Fitting a nanobody to a charged helical surface

A surface crowded with charges poses a chemical problem for any binder: acids and lysines are comfortable in water, and covering them costs energy unless they receive suitable partners. The site on this target, an archaeal Roadblock/LAMTOR2 domain-containing protein, was such a surface, mostly helical and with a few nonpolar side chains among the charges.

Target sequence: MKPFFQEFCDKVITLDKSIRFAGIADEDGKLMATAERKGLKPLLNPEERAQYAITAATRQYTRLRWEYLLGRINYAMSHYAKLIRATIPIADENSRLSYVLLLSFDVDGENVHNVIMKKIIPLVRKNMGKFLEEHTRTNP

Starting nanobody (VHH) sequence: EVQLVESGGGLVQAGESLRLSCAASGSTKSIVWMGWYRQPPGKQREGVAAINHFDKTYYAESVKGRFAISKANAKNTVYLQMNSLRPEDTAVYYCKVSDVYDDYWGQGTQVTVSS

A model of the two together, with the target as the first chain:
Amino acid sequence: MKPFFQEFCDKVITLDKSIRFAGIADEDGKLMATAERKGLKPLLNPEERAQYAITAATRQYTRLRWEYLLGRINYAMSHYAKLIRATIPIADENSRLSYVLLLSFDVDGENVHNVIMKKIIPLVRKNMGKFLEEHTRTNP
Amino acid sequence: EVQLVESGGGLVQAGESLRLSCAASGSTKSIVWMGWYRQPPGKQREGVAAINHFDKTYYAESVKGRFAISKANAKNTVYLQMNSLRPEDTAVYYCKVSDVYDDYWGQGTQVTVSS
């Protein structure tokens, strides 16, 4: 088993009540692990989730293009009437994408920005070495 | 902040069983993940079994149906029941406990399975 990705998703889902879903996709949009809030009925079926992961990974390339000028991107967010989604690219020092953290939140969640910046981002940054190590192991 | 005490390793014959224990003490309220890892001779450390704070369990394919992870929350203890042991299960077994930001590792306990 590859416990790192699953352990990471499980940790993310515990950070705040508003978090509905956490997933890790690779640079091609392949889901490596997912965690969902206990008792939650997902809004997306598995095919829709897979399609979203591909789209989310693809969109990171256009955002990472600007890091040379704007500094490291923290997250991007889409606020829908029924759901808040966010993505956090996990990229190396040359802005090359390795993974994407996929997140969804209750639409009425308080301070989603603060949850991302104060709780989730620190966890991602603390684990950057492990993410890049796992990517190297898979892409020698 | 979290201290781990591992026990239960040893030398056994193929087909026999062992039960590993890992007791956590210190700042244990924030533990969200507990697991067992092993390092076979000459190989990299690999995950064996884990249990999260929602009691969901995870197993390596090579141990499914033979090993069972469990925990006793009142004792902050995680167990690995290892049945039908094979020579390829020979390794140093490590307990790992994690809160959100930090990992804590045991010193490891040797399990040797002779044919």
């Amino acid at each position: 088993m590859k416990p790192f990705f699953q352990e990471f998703c499980d940790k993310v889902i515990t950070l705040d009540k508003s978090i509905r879903f956490a997933g890790i996709a690779d640079e091609d949009g392949k889901l490596m692990a997912t965690a969902e809030r206990k008792g939650l009925k997902p809004l997306l079926n598995p095919e829709e989730r897979a399609q979203y992961a591909i789209t989310a990974a693809t969109r990171q390339y256009t955002r990472l293009r600007w890091e040379y000028l704007l500094g490291r991107i923290n997250y991007a967010m889409s606020h829908y009437a029924k759901l808040i989604r966010a993505t956090i690219p996990i990229a190396d020092e040359n802005s090359r994408l390795s993974y994407v953290l996929l997140l969804s939140f209750d639409v009425d969640g308080e301070n989603v920005h603060n949850v991302i910046m104060k709780k989730i981002i620190p966890l991602v940054r603390k684990n950057m070495g492990k993410f890049l190590e796992e990517h190297t192991r898979t892409n020698p | 902040e979290v201290q781990l005490v591992e026990s239960g390793g040893g030398l056994v014959q193929a087909g026999e069983s062992l039960r590993l224990s890992c007791a956590a003490s210190g700042s244990t309220k924030s533990i969200v993940w507990m697991g067992w890892y092993r390092q076979p001779p000459g190989k990299q450390r690999e995950g064996v079994a884990a249990i999260n704070h929602f009691d969901k369990t995870y197993y390596a394919e090579s141990v499914k149906g033979r090993f069972a992870i469990s925990k006793a929350n009142a004792k902050n203890t995680v167990y690995l029941q290892m049945n039908s042991l094979r020579p390829e299960d020979t390794a140093v077994y490590y307990c790992k406990v994690s809160d959100v930001y930090d990992d804590y590792w045991g010193q490891g306990t040797q399990v040797t399975v002779s044919s």

Residues are numbered sequentially along each chain, without an antibody numbering scheme. However plausible they seem, all structures and binding effects here were computed, and none was measured.

In the starting model, the nanobody's CDR1 and CDR2 loops lay mainly against the target's N-terminal helix, around Q6, E7, D10, K11 and T14. CDR3 reached both that helix and a helical stretch carrying K119, P122, L123 and K126. Each mutation was made on the best sequence so far, called the working design, and judged against it.

The first design carried Y58->N in CDR2. The tyrosine had rested against target M1 and Q6 and hydrogen-bonded to D10. The mutation was predicted to be strongly unfavorable for binding and was dropped. The variant could not be placed reliably on the target, so its contacts were unknown, but a short amide probably could not cover the surface that the ring had.

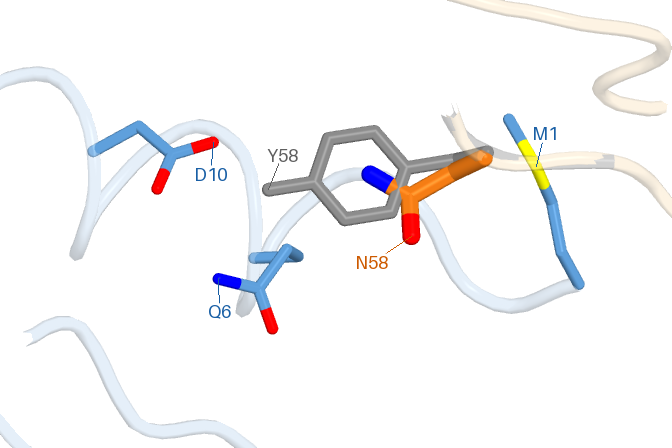
Y58->N laid onto the earlier pose, with the old side chain in gray, the new one in orange and target M1, Q6 and D10 in blue. Only one of the repeated predictions is pictured each time, with dashes for its possible hydrogen bonds; the text goes by what most predictions agree on, which may be fewer bonds.

Next door, Y59->F removed the hydroxyl from a tyrosine that only grazed target M1. Predicted binding was essentially preserved, and the working design stayed as it was. Phenylalanine made the same marginal contact, suggesting that the hydroxyl had contributed little.

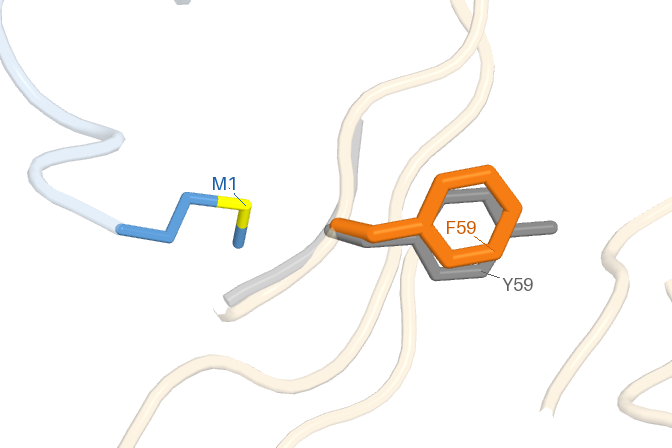
Y59->F beside target M1.

In CDR3, V100->Q put a longer, polar side chain in place of a valine that leaned on target L15 and L123. The computed verdict was stabilizing for binding, and Q100 entered the working design. Glutamine still touched L15 and formed hydrogen bonds to both the side chain and the backbone of target T14. Elsewhere, binder Y101 gained contact with target L15, while binder Y58 lost its hydrogen bond to target D10. The amide likely paid for leaving water by finding polar partners within reach.

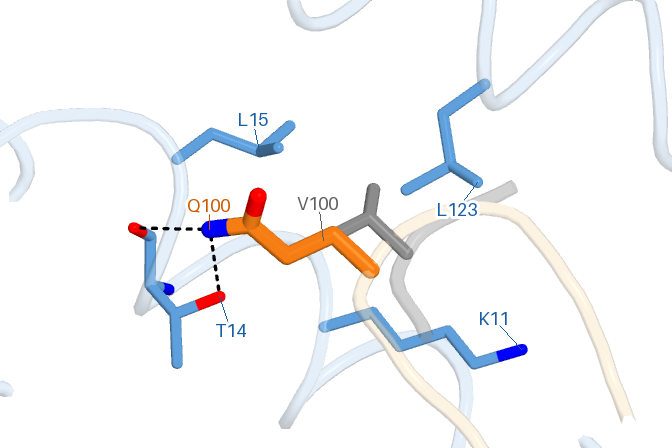
V100->Q among target K11, T14, L15 and L123.

V32->I added one carbon to a CDR1 residue that, in the working design, nestled against target D10, K11 and T14. The modelled effect was unfavorable, so valine stayed. Isoleucine touched only K11, and contacts were also lost between binder H53 and target T14 and between binder Y101 and target P122. The extra bulk may have nudged the neighboring loops away from the target.

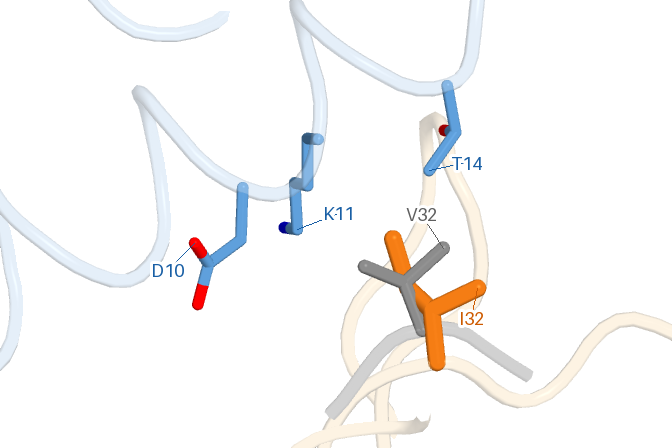
V32->I facing target D10, K11 and T14.

K96->L exchanged a CDR3 lysine, salt-bridged to target E7, for an uncharged hydrocarbon side chain. Predicted binding was severely impaired, and the mutation was discarded. No dependable model of the complex emerged. Leucine could not pair with the glutamate, and because binder D103 also sat near that acid, the lysine may have been offsetting repulsion between them.

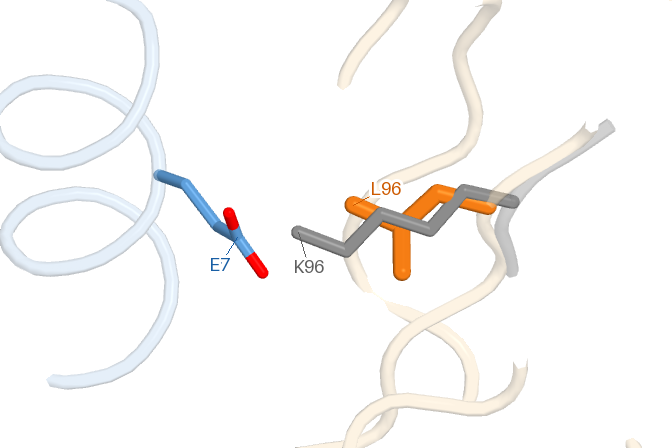
K96->L opposite target E7.

D99->Y, also in CDR3, replaced an aspartate that scarcely reached target K11. The change was computed to stabilize binding and was carried forward. Tyrosine made equally little contact with K11, so the contacts did not explain the gain. An effect on the loop's shape or overall charge was possible, but remained a guess.

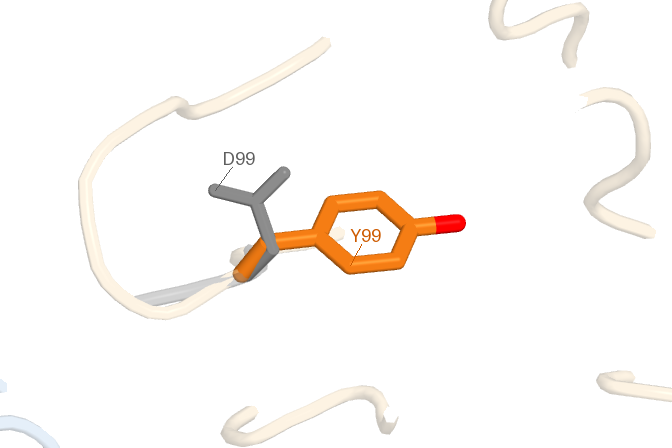
D99->Y, with no target residue close enough to be drawn.

Y59->I swapped the aromatic ring at the fringe of target M1 for a branched aliphatic group. It had no appreciable effect on predicted binding, and tyrosine was retained. Isoleucine, too, merely brushed M1. Together with the phenylalanine design, this suggested that the position lay too far out for the side chain to matter much.

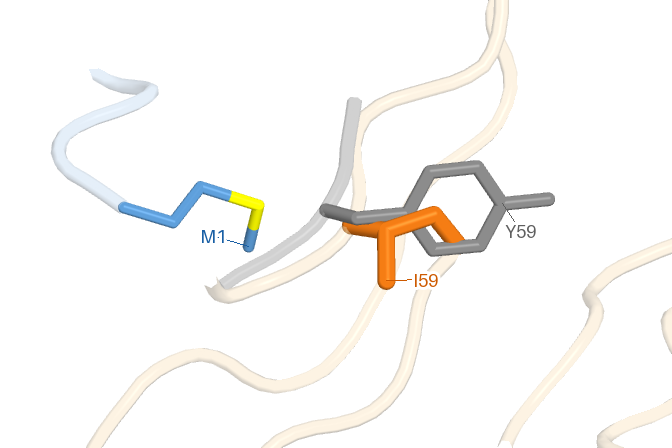
Y59->I beside target M1.

Y58->R introduced a long, positively charged side chain where the ring lay against target M1 and Q6. Binding was expected to be greatly impaired, and the working design kept Y58. The nanobody adopted a different pose, in which arginine formed salt bridges with target E27 and D28. New salt bridges were thus no guarantee of a better complex. Since both asparagine and arginine fared badly, the flat ring probably helped seat the nanobody.

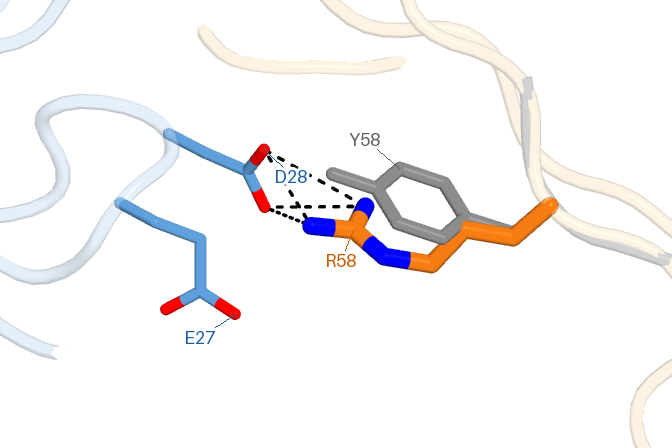
Y58->R with target E27 and D28, the old binder laid onto the new pose.

N52->H altered a CDR2 asparagine that sat against target D10 and hydrogen-bonded to it. The prediction was a large destabilization of binding, so the mutation was set aside. The variant had no trustworthy placement on the target. Histidine can also donate a hydrogen bond, but its larger ring presumably could not do so within the same space and geometry.

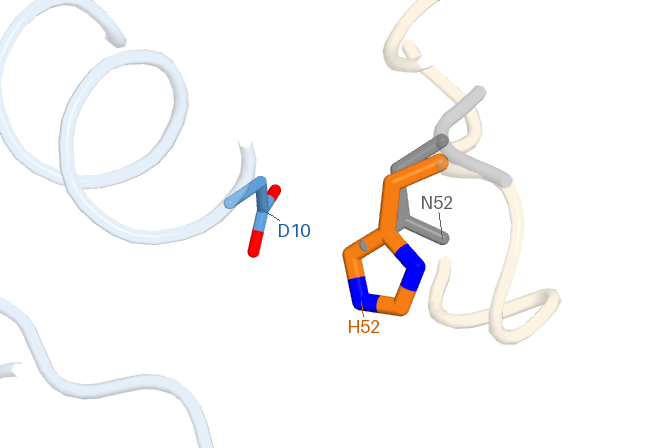
N52->H next to target D10.

F54->L trimmed a CDR2 side chain that lay along K38, in a loop of the target. This was predicted to be favorable, and L54 joined the working design. Leucine lay along the same lysine, so the contacts offered no clear explanation. They did suggest that an aliphatic group sufficed there, perhaps by meeting the hydrocarbon stem of the lysine.

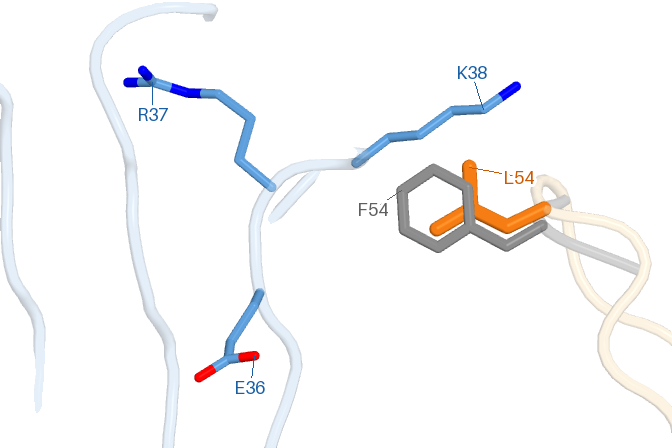
F54->L near target E36, R37 and K38.

Q100->G removed the side chain that hydrogen-bonded to target T14 and touched L15. Modelled binding was sharply impaired, and glutamine was kept. Glycine had only faint contact with target K11 and L123. It supplied neither the packing of valine nor the hydrogen bonds of glutamine, and its flexibility may also have loosened CDR3.

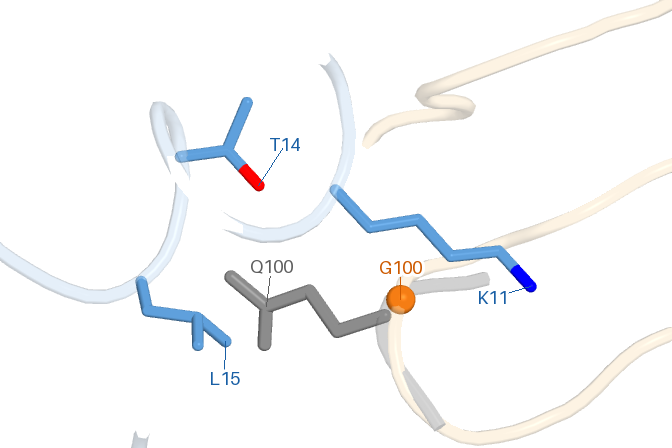
Q100->G with target K11, T14 and L15.

V32->T put a hydroxyl in place of one methyl group of the valine lodged against target D10, K11 and T14. The computed effect on binding was destabilizing, and the mutation was not adopted. Threonine retained only the T14 contact, and a new backbone-to-backbone hydrogen bond between binder G47 and target M1 did not make up the difference. With isoleucine larger and threonine more polar, the position appeared to prefer both the size and the nonpolar character of valine.

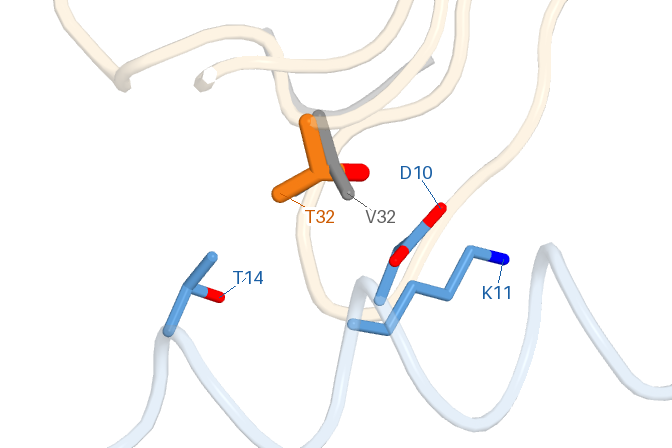
V32->T facing target D10, K11 and T14.

Y101->E placed an acid in CDR3, where tyrosine had covered target L15, P122 and L123 and hydrogen-bonded to the backbone of K119. The predicted effect was highly unfavorable, so tyrosine stayed. Glutamate was left with a hydrogen bond from its own backbone to target K126. Despite the surrounding lysines, this patch was nonpolar, and a carboxylate was probably a poor substitute for the ring covering it.

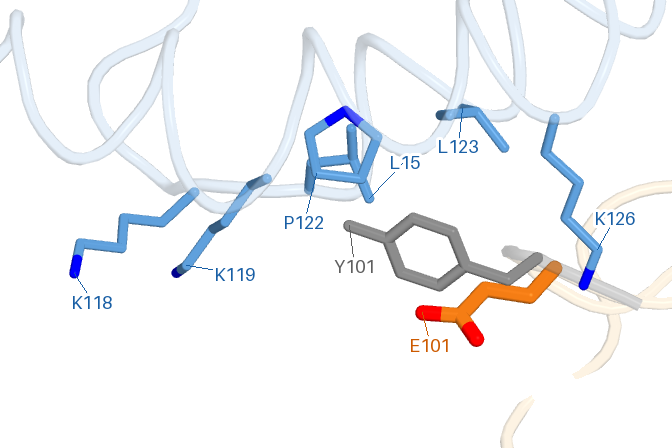
Y101->E among target L15, K118, K119, P122, L123 and K126.

H53->Y enlarged a CDR2 ring that touched target D10 and T14. Predicted binding improved, and Y53 was taken into the working design. Tyrosine kept both contacts and extended to target I13. Nearby, binder W33 gained a hydrogen bond to target D10, while binder N52 no longer packed against that aspartate but still hydrogen-bonded to it. Broader coverage of the helix and this small rearrangement may both have contributed.

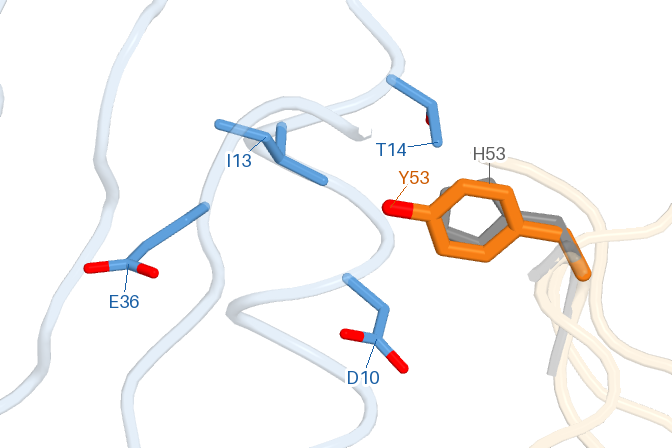
H53->Y near target D10, I13, T14 and E36.

D102->W substituted a bulky aromatic group for the CDR3 aspartate that formed a salt bridge with target K126. The change was computed to be strongly destabilizing for binding, and aspartate was retained. The variant's position on the target was left uncertain. Loss of the charge pair was a likely cause, although difficulty accommodating the indole could have added to it.

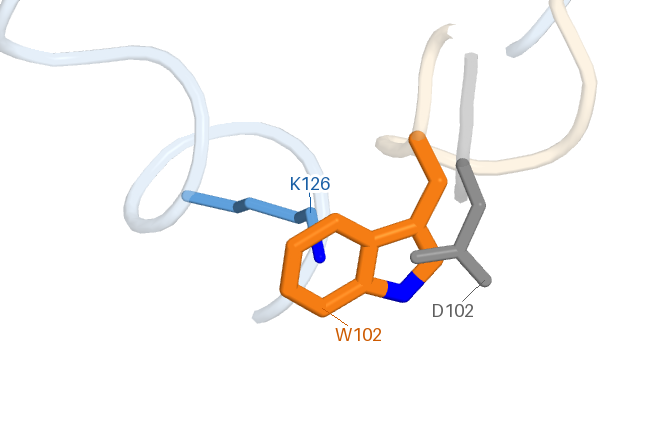
D102->W laid onto the earlier pose, beside target K126.

The best design overall combined H53->Y, F54->L, D99->Y and V100->Q. It was predicted to bind far better than the starting nanobody, and its interface was modelled with confidence.

Final sequence: EVQLVESGGGLVQAGESLRLSCAASGSTKSIVWMGWYRQPPGKQREGVAAINYLDKTYYAESVKGRFAISKANAKNTVYLQMNSLRPEDTAVYYCKVSYQYDDYWGQGTQVTVSS

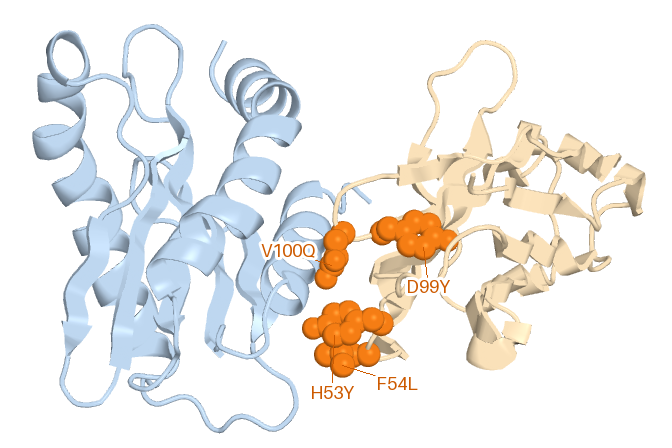
The whole final complex, with the target in pale blue, the binder in pale orange and the side chains that differ from the start as orange spheres.

The predictions favored a binder that gave this target's polar groups well-placed partners. On the nanobody, that meant a lysine at 96 for target E7, an aspartate at 102 for target K126, a compact amide at 52 for target D10 and a longer amide at 100 for target T14. Binder W33, S98 and D103 also made polar contacts in the final model, though no mutation tested their importance.

Around those pairings, the predictions favored closely fitted packing: tyrosine at binder position 101 over target L15 and L123, tyrosine at 58 against target Q6, tyrosine at 53 reaching target I13, and a small nonpolar valine at 32 against the helix. Leucine at binder position 54 and tyrosine at 99 were preferred for unclear reasons, while 59 tolerated both replacements tried. The changes to avoid were breaking the salt bridges at 96 and 102, trading the rings at 58 and 101 for nonaromatic polar or charged groups, enlarging 32 or 52, making 32 polar, and stripping the side chain from 100.